# Editing an antibody Fv against Clostridium DNA-directed RNA polymerase subunit E

Target, DNA-directed RNA polymerase subunit E from Clostridium: MKAQYYYCNQCKRVFEESGECKFCNSKDIKVLKLGTSVNIIGSKTKGKFVKSINENLQLIIIDEAKNKVLKEVKAEKLRKVL

Starting Fv, with heavy (HC) and light (LC) chains each numbered sequentially: VH: QVQLVQSGAEVKKPGSSVKVSCKASGGEIYIGPTSWVRQAPGQGLEWMGWIDALDRKTNYAQKFQGRVIITADESSNTAYMELNSLKSEDTAVYYCAKEELIELPDGRLVLIEALAIWGQGTMVTVSS VL: DIVLTQTPLSLPVSLGDQASISCRSSQSLLHSNGNTYLHWYLQKPGQSPKLLIYKVSNRLSGVPDRFSGSGSGTDFTLKISRVEAEDLGVYFCSQLSDSEIITFGAGTKLELK

Structure prediction before any mutation:
């Protein structure tokens, strides 16, 4: 079943809990919608959110060879791109 | 395997509009863009535009700017092409087509950036 | 828009012949990302087009190895080493530009002599 995910509009971190950002305590929380641009923290890899699968987020990313690739990533590894 | 099933043939009068549907099964409409391509009788293929339902971006061929509207509905897993102000020259078979996910030998799932999956086509006839 | 010119427009063959179809573009198809999005399709009468070769030379799974694609820049070729009856039909090349516009060549009809 799909889990609902959110991002903090202040720190851009991604998480499953509504209400308050568990990383910076901001209350400015947005729903992570289909097609939201994210990056994988610690890398130059960017992608777009597709859906949650089990406890992972499925993204379409562009790899270093410029291929479109589907990749599953944990929410804590993601940051919303401005 | 993704399959695309299109709505049935239509007969239209000049000046009217047509809306053709393209329902995906075996995969999601928002994984890779959906293109619309038409073929007039005895003629070649003409790309009209695409929609990337993931971010709702569209891109239209210049010839069809202002007359074509391509949309997608994620909940019904369906893309649509609407062509307005129909003329007899718009008589054609209209196809939807998509990129395909393939599994490489190393296990990666890659979208081929080519039109690998085609609907069956929808004949639209415009006559007075 | 990038124009793709296919030659010949009609290619009569006998079964077992080699066949060679040319696609020439009005400008280089080298994408800014380093890829070349030149593809080949076969359309048989009454059917939807079928992708054979993507990105110049990559055969799609299930496409026989008698089909090969080659080329770079503005000049591209599809070759069929030994034509079989199932290969007859109209071949189209296509391209995807940096502006994400797709265009097709006019087609080459592969037909029996």
């Amino acid at each position: 079943m799909k889990a609902q995910y959110y991002y903090c509009n202040q720190c851009k971190r991604v998480f499953e809990e509504s209400g308050e950002c568990k990383f910076c305590n901001s209350k400015d929380i947005k729903v992570l919608k289909l097609g939201t641009s994210v990056n994988i923290i610690g890398s130059k890899t960017k992608g777009k959110f597709v859906k949650s699968i089990n406890e992972n987020l499925q993204l379409i990313i562009i790899d270093e060879a410029k291929n479109k690739v589907l990749k599953e990533v944990k929410a804590e590894k993601l940051r919303k791109v401005l | 395997q993704v399959q695309l099933v299109q709505s049935g043939a239509e007969v239209k009068k000049p000046g009217s509009s047509v809306k053709v549907s393209c329902k995906a099964s075996g995969g999601e409409i928002y994984i890779g863009p959906t293109s619309w391509v038409r073929q007039a009788p005895g003629q070649g293929l003409e790309w009209m535009g695409w929609i990337d339902a993931l971010d709702r971006k569209t891109n239209y061929a210049q010839k069809f700017q202002g007359r074509v509207i391509i949309t997608a509905d994620e909940s019904s897993n369906t893309a649509y092409m609407e062509l307005n102000s129909l003329k007899s020259e718009d008589t054609a078979v209209y196809y939807c087509a998509k990129e395909e996910l393939i599994e490489l030998p190393d296990g990666r799932l890659v979208l081929i950036e080519a039109l690998a999956i085609w609907g069956q086509g929808t004949m639209v006839t415009v006559s007075s | 828009d990038i124009v793709l010119t296919q030659t010949p427009l009609s290619l009569p063959v006998s079964l077992g012949d080699q066949a060679s179809i040319s696609c020439r573009s009005s400008q280089s198809l080298l994408h800014s990302n380093g890829n070349t999005y030149l593809h080949w399709y076969l359309q048989k009468p009454g059917q939807s087009p079928k992708l054979l070769i993507y990105k110049v030379s990559n055969r799609l799974s299930g496409v026989p190895d008698r089909f090969s694609g080659s080329g770079s820049g503005t000049d591209f070729t599809l070759k069929i080493s030994r034509v079989e009856a199932e290969d007859l039909g109209v071949y189209f090349c296509s391209q995807l530009s940096d502006s994400e516009i797709i265009t097709f060549g006019a087609g080459t009809k592969l037909e029996l002599k």

All structures and outcomes here were computed, and none was confirmed by experiment.

## LC N35H

LC N35, in CDR-L1, only grazed target A65 and K66. With histidine there, the design ranked higher than the start and became the template. LC H35 hydrogen-bonded to the backbone of both residues and rested against target K66, so the larger ring probably bridged a gap that asparagine could not.

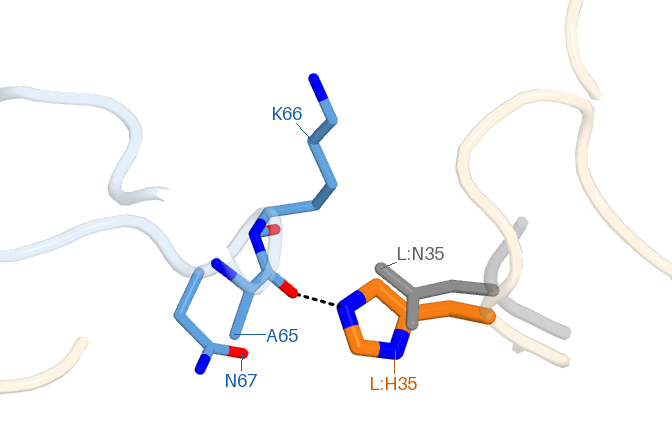
LC N35H with target A65, K66 and N67; the old side chain is gray, the new one orange and the target residues blue. Each close-up shows one of several predicted models, with close polar atoms joined by dashes; only those that persist from model to model count as bonds in the text.

## HC I31V, L54S, R56Y and L109K

HC I31 in CDR-H1 touched target V50 and L70. In CDR-H2, HC L54 lay against target L34, G35, K48, V50 and I60, while HC R56 brushed L34. HC L109 in CDR-H3 leaned on target L70 and paired with its backbone.

The design was predicted to bind far more weakly. HC K109 kept its contacts, but HC V31 and Y56 made no lasting ones, and HC S54 had only a backbone hydrogen bond to target G35. Lost hydrophobic packing was the likely cost.

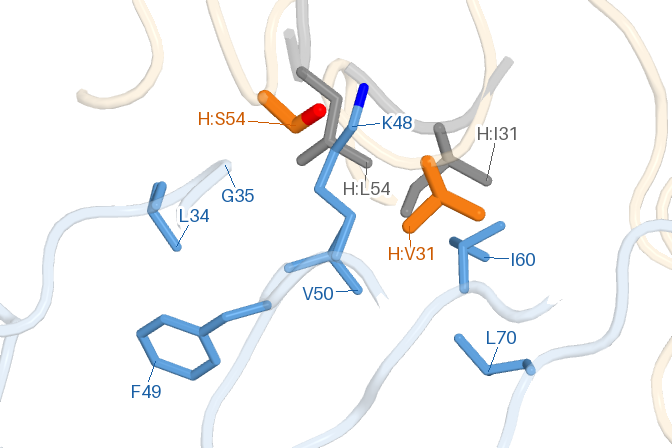
HC L54S and I31V with target L34, G35, K48, F49, V50, I60 and L70.

## HC Y30N, D55E and R108N with LC N33T

HC Y30 in CDR-H1 covered target L34 and V50. HC D55 and R108 formed salt bridges with target K48 and D63, respectively, and LC N33 touched target K66.

The ranking hardly moved. HC E55 and LC T33 preserved the old contacts, while HC N30 reached only target L34. HC N108 exchanged its salt bridge for contact with target V69 and a hydrogen bond to K71. Gains may have offset losses.

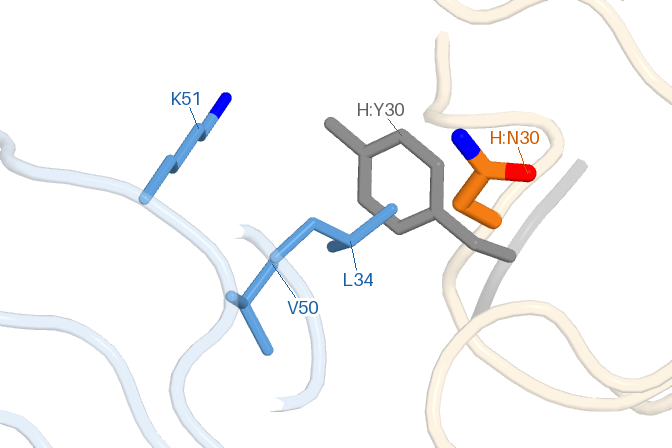
HC Y30N with target L34, V50 and K51.

## HC D55Y, L109Y, V110D and E113W

HC D55 paired with target K48. Along CDR-H3, HC L109 held target L70, HC V110 skimmed target N67, K68 and V69, and HC E113 lay against K68.

This design ranked far lower. It could not be placed reliably on the target, leaving no contacts to show whether added bulk or altered charge was responsible.

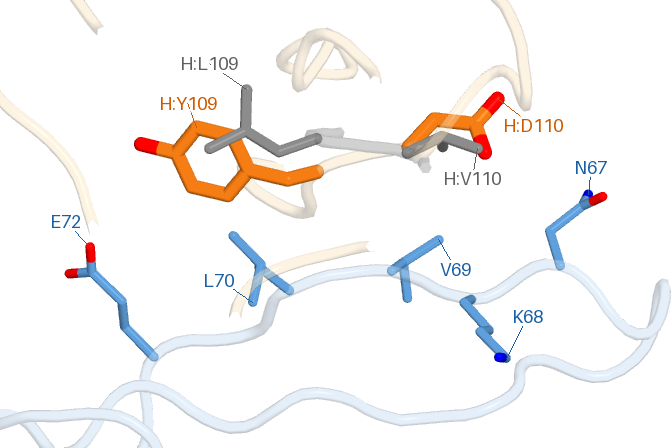
HC L109Y and V110D with target N67, K68, V69, L70 and E72.

## HC D55T

This edit replaced the CDR-H2 aspartate that formed a salt bridge with target K48. Predicted binding was essentially unchanged. Threonine still rested against the lysine, suggesting that a neutral contact could serve about as well as the charge pair.

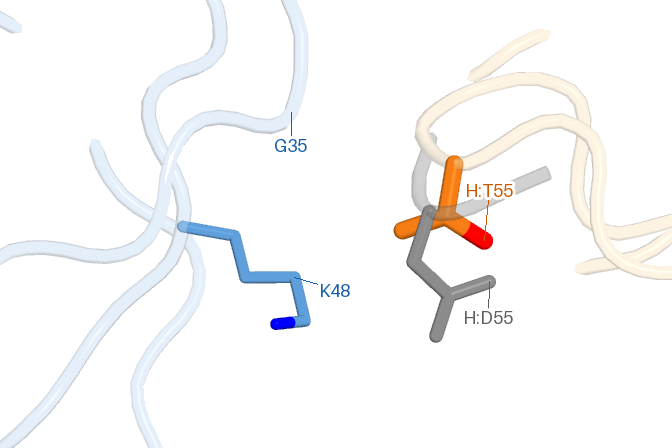
HC D55T with target G35 and K48.

## HC L54Y and L101I

HC L54 occupied the patch around target V50, and HC L101 in CDR-H3 touched target L70. Together, the edits ranked lower than the template. HC I101 kept its contact, whereas HC Y54 retained target K48, V50 and I60 but lost L34 and G35. The salt bridge from HC E99 to target K68 also disappeared. The flat ring may have fitted less well than leucine, though neither edit was tested alone.

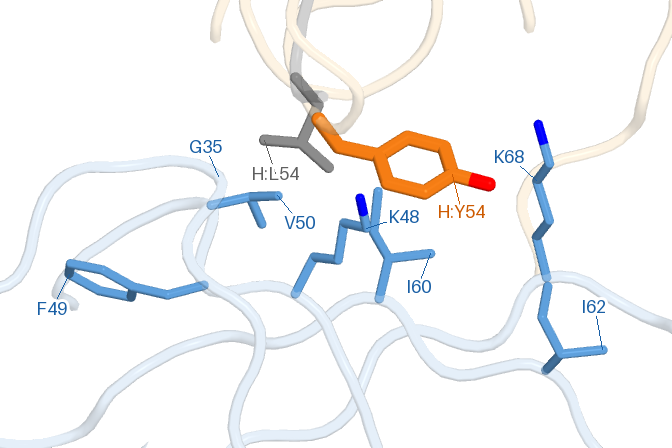
HC L54Y with target G35, K48, F49, V50, I60, I62 and K68.

## HC V110A and A116L

In CDR-H3, HC V110 made glancing contact with target N67, K68 and V69, and HC A116 had no regular target partner. The design was predicted to bind more tightly, and both edits entered the template.

HC A110 only brushed target K68 and V69, and HC L116 made no lasting contact. Target K68 switched its salt bridge from HC E99 to HC E113. The loop may have settled differently, but the contacts did not clearly explain the gain.

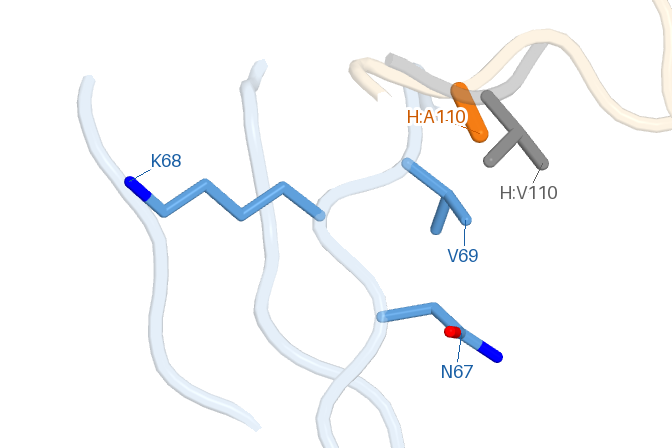
HC V110A with target N67, K68 and V69.

## HC L54P with LC N33R

HC L54 spanned target L34, G35, K48, V50 and I60, while LC N33 touched target K66. Predicted binding weakened. HC P54 reached only target L34, and LC R33, although still against target K66, brought a positive charge near K68. Both reduced packing and repulsion could have contributed.

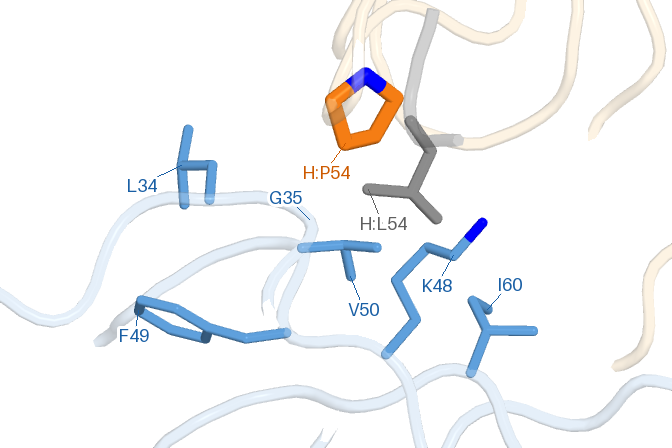
HC L54P with target L34, G35, K48, F49, V50 and I60.

## HC D55E, L101S and R108S with LC N33G

HC D55 and R108 were the charge partners of target K48 and D63. HC L101 met target L70, and LC N33 met target K66.

The combination ranked lower. HC E55 kept its salt bridge, but HC S108 lost steady contact, and HC S101 and LC G33 scarcely reached their partners. The bridge from HC E113 to target K68 also went. Shortening several side chains together probably left too little contact surface.

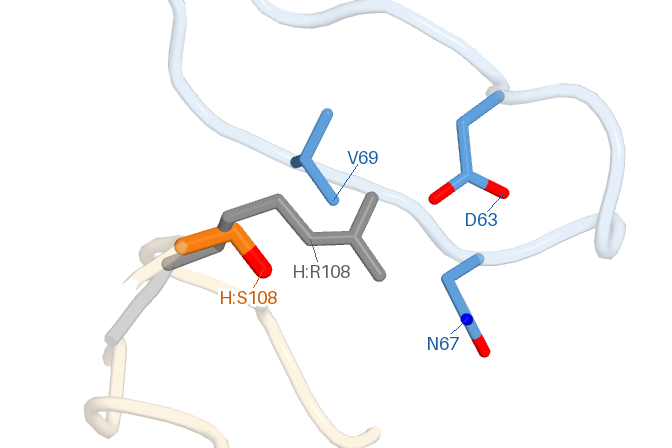
HC R108S with target D63, N67 and V69.

## HC A110D with LC N33Q

HC A110 sat lightly beside target K68 and V69, and LC N33 lay against target K66. The design fell far below the template, with no dependable binding arrangement. Aspartate at HC 110 had accompanied the same result earlier, hinting that a carboxylate was costly so close to the target strand. Other edits were present both times.

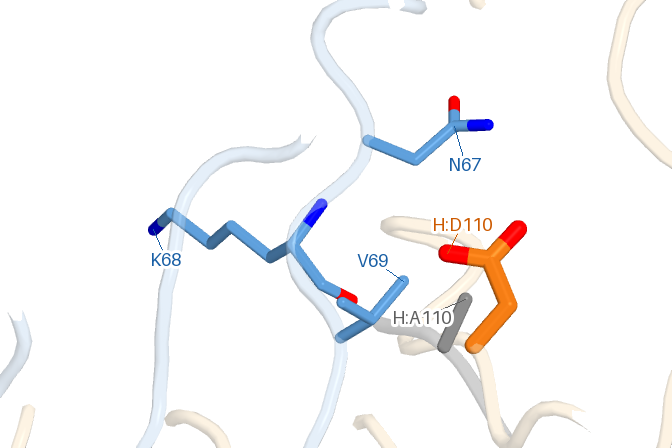
HC A110D with target N67, K68 and V69.

## HC L101F with LC Y37L

HC L101 contacted target L70, and LC Y37 in CDR-L1 grazed target K66. The result ranked about level with the template, which was retained. HC F101 reached target I60 as well as L70, but HC L54 lost target I60 and K48, and LC L37 had no steady partner. The ring seemed mainly to redistribute the packing.

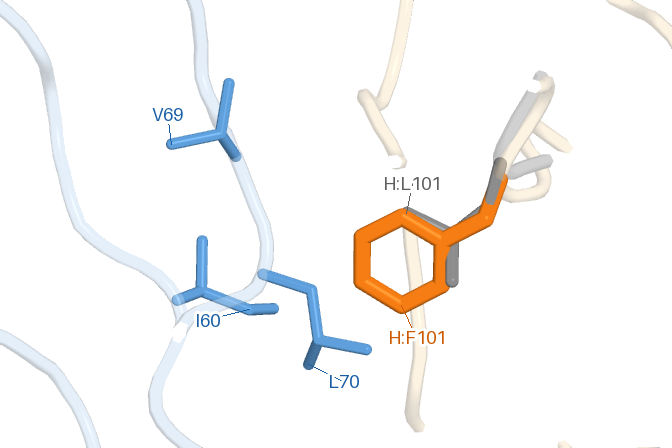
HC L101F with target I60, V69 and L70.

## HC E28P, Y30R and A110P with LC N33Q

In CDR-H1, HC E28 formed a salt bridge with target K51, and HC Y30 covered target L34 and V50. HC A110 skimmed target K68 and V69, while LC N33 touched K66.

Predicted binding was far weaker, and the complex could not be modelled with confidence. The prolines might have distorted their loops, or a more positive CDR-H1 might have repelled target K51, but the causes could not be separated.

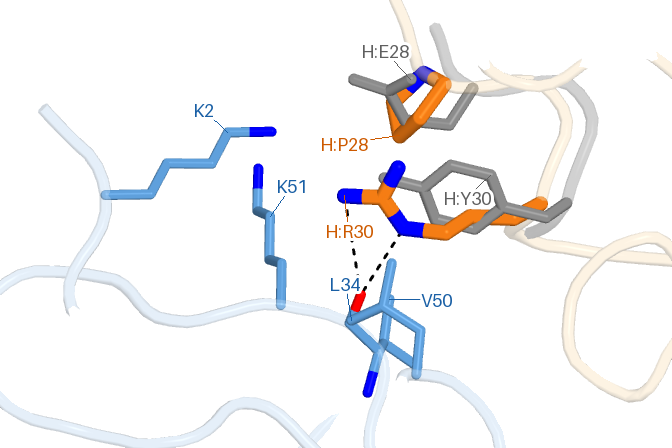
HC Y30R and E28P with target K2, L34, V50 and K51.

## HC E28D, A53L, D55H and L109R

HC E28 and D55 formed salt bridges with target K51 and K48. HC A53 in CDR-H2 had no steady contact, and HC L109 lay along target L70, backbone bonded to backbone.

The design ranked higher and became the template. HC D28 kept its salt bridge, HC L53 brushed target L34, and HC H55 rested on target K48. HC R109 preserved the packing and backbone bond, while HC R108 gained contact with target V69. Small packing changes may have added up, but no edit could be credited individually.

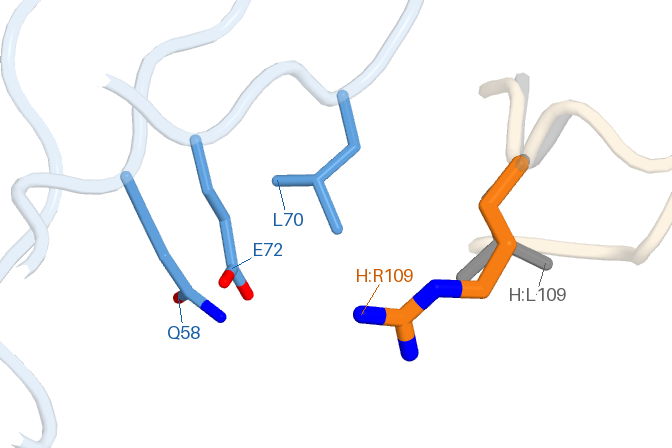
HC L109R with target Q58, L70 and E72.

## HC L101F, R109P and A110V with LC H35D

HC L101 and R109 touched target L70, and HC A110 touched target V69. LC H35 hydrogen-bonded to target N67 and the backbone of A65 and K66.

This design was predicted to bind far more weakly. HC F101 reached target I60, V69 and L70, HC P109 kept the backbone bond, and HC V110 shifted to target N67. LC D35, however, lost all steady contact. That loss was a plausible cause, given the earlier benefit of histidine, although the CDR-H3 edits may have contributed.

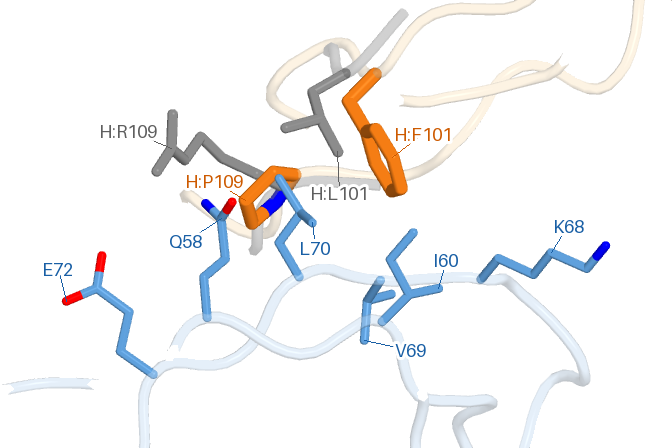
HC R109P and L101F with target Q58, I60, K68, V69, L70 and E72.

## HC E113G

HC E113 lay against target K68 and formed a salt bridge with it. Removing the side chain left the ranking about the same, even though glycine made no lasting contact. The attraction may only just have repaid the cost of stripping water from the charges.

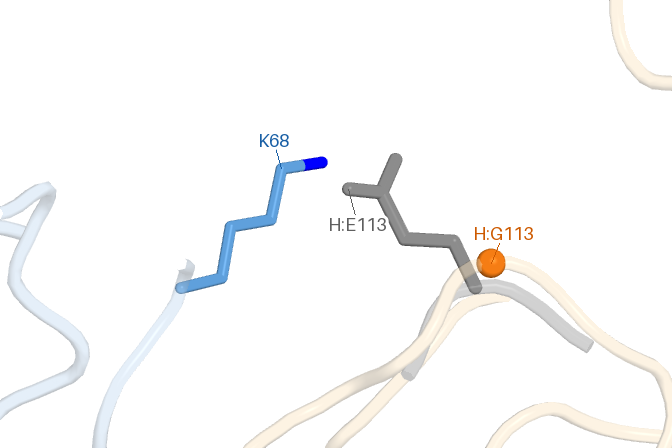
HC E113G with target K68.

## HC Y30V

HC Y30 rested on target L34 and V50. With valine in its place, the design was predicted to bind about as tightly as the template. Only the contact with target L34 remained, so reaching V50 from this position appeared dispensable.

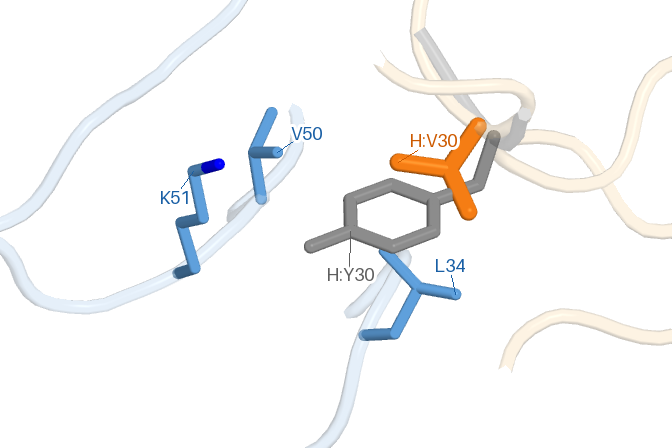
HC Y30V with target L34, V50 and K51.

## HC H55D, L101F, R109Y and E113G

HC H55 touched target K48, HC L101 and R109 met target L70, and HC E113 paired with target K68.

The design ranked lower. HC D55 restored its salt bridge, HC F101 added target I60, HC Y109 kept the backbone bond, and HC G113 lost contact. Nearby, HC R108 lost target V69 and HC L111 lost target I60. Several changes together may have loosened the fit of CDR-H3.

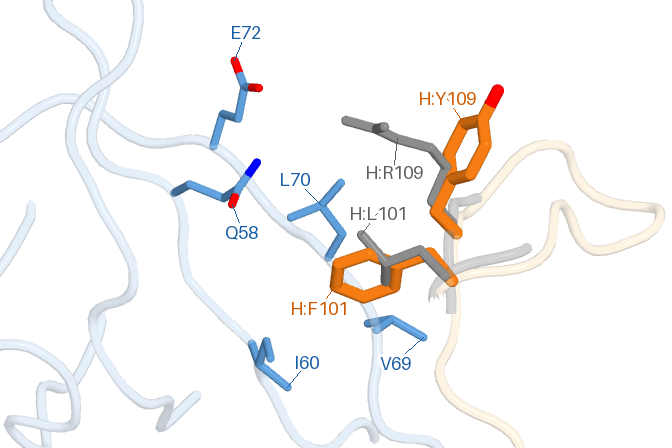
HC R109Y and L101F with target Q58, I60, V69, L70 and E72.

## HC Y30F

This edit removed the hydroxyl from the ring that covered target L34 and V50. The ranking held steady, and the template was kept. Phenylalanine made the same contacts, suggesting that the hydroxyl contributed little.

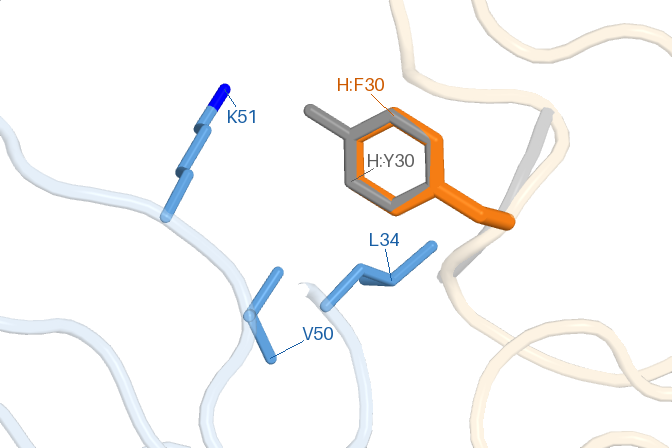
HC Y30F with target L34, V50 and K51.

## The combined edits: HC E28D, A53L, D55H, L109R, V110A and A116L with LC N35H

The best design carried these edits and was predicted to bind far more tightly than the start, with a confidently modelled interface.

Final sequence: VH: QVQLVQSGAEVKKPGSSVKVSCKASGGDIYIGPTSWVRQAPGQGLEWMGWIDLLHRKTNYAQKFQGRVIITADESSNTAYMELNSLKSEDTAVYYCAKEELIELPDGRRALIEALLIWGQGTMVTVSS VL: DIVLTQTPLSLPVSLGDQASISCRSSQSLLHSNGHTYLHWYLQKPGQSPKLLIYKVSNRLSGVPDRFSGSGSGTDFTLKISRVEAEDLGVYFCSQLSDSEIITFGAGTKLELK

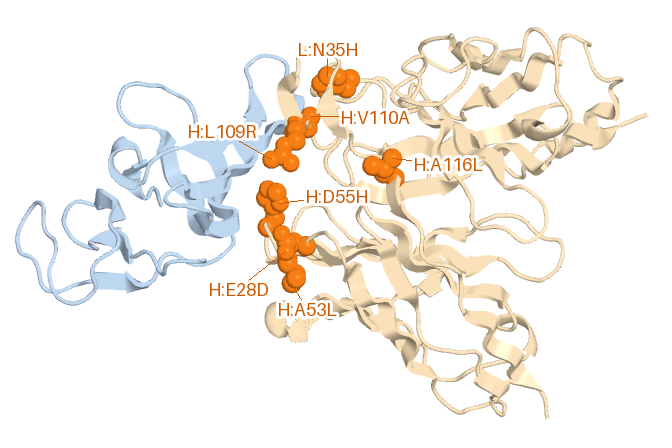
The final complex, with the target pale blue, the binder pale orange and the side chains that differ from the start as orange spheres.

## What the predictions favored

The predictions favored leucine at HC 54 on the largely hydrophobic patch of target L34, V50 and I60, supported by nonpolar HC I31 against V50 and HC L101 against target L70. CDR-H3 paired with the target strand through backbone hydrogen bonds from HC 109 to L70 and from HC 111 to K68. The bond at HC 109 survived varied side chains, and the best design had a small alanine next to it at HC 110. Histidine at LC 35, reaching the backbone of target A65 and K66, gave the only gain traced to a single edit.

The best design also kept an acid at HC 28 facing target K51 and arginine at HC 108 facing target D63, though neither was tested alone. The salt bridges from HC 55 and HC 113 were individually dispensable, as was the aromatic ring at HC 30.

The predictions disfavored designs with serine, proline or tyrosine at HC 54, aspartate or proline at HC 110, aspartate at LC 35, arginine at LC 33, or HC 101, HC 108 and LC 33 all cut short. Each of these warnings came from edits made in combination.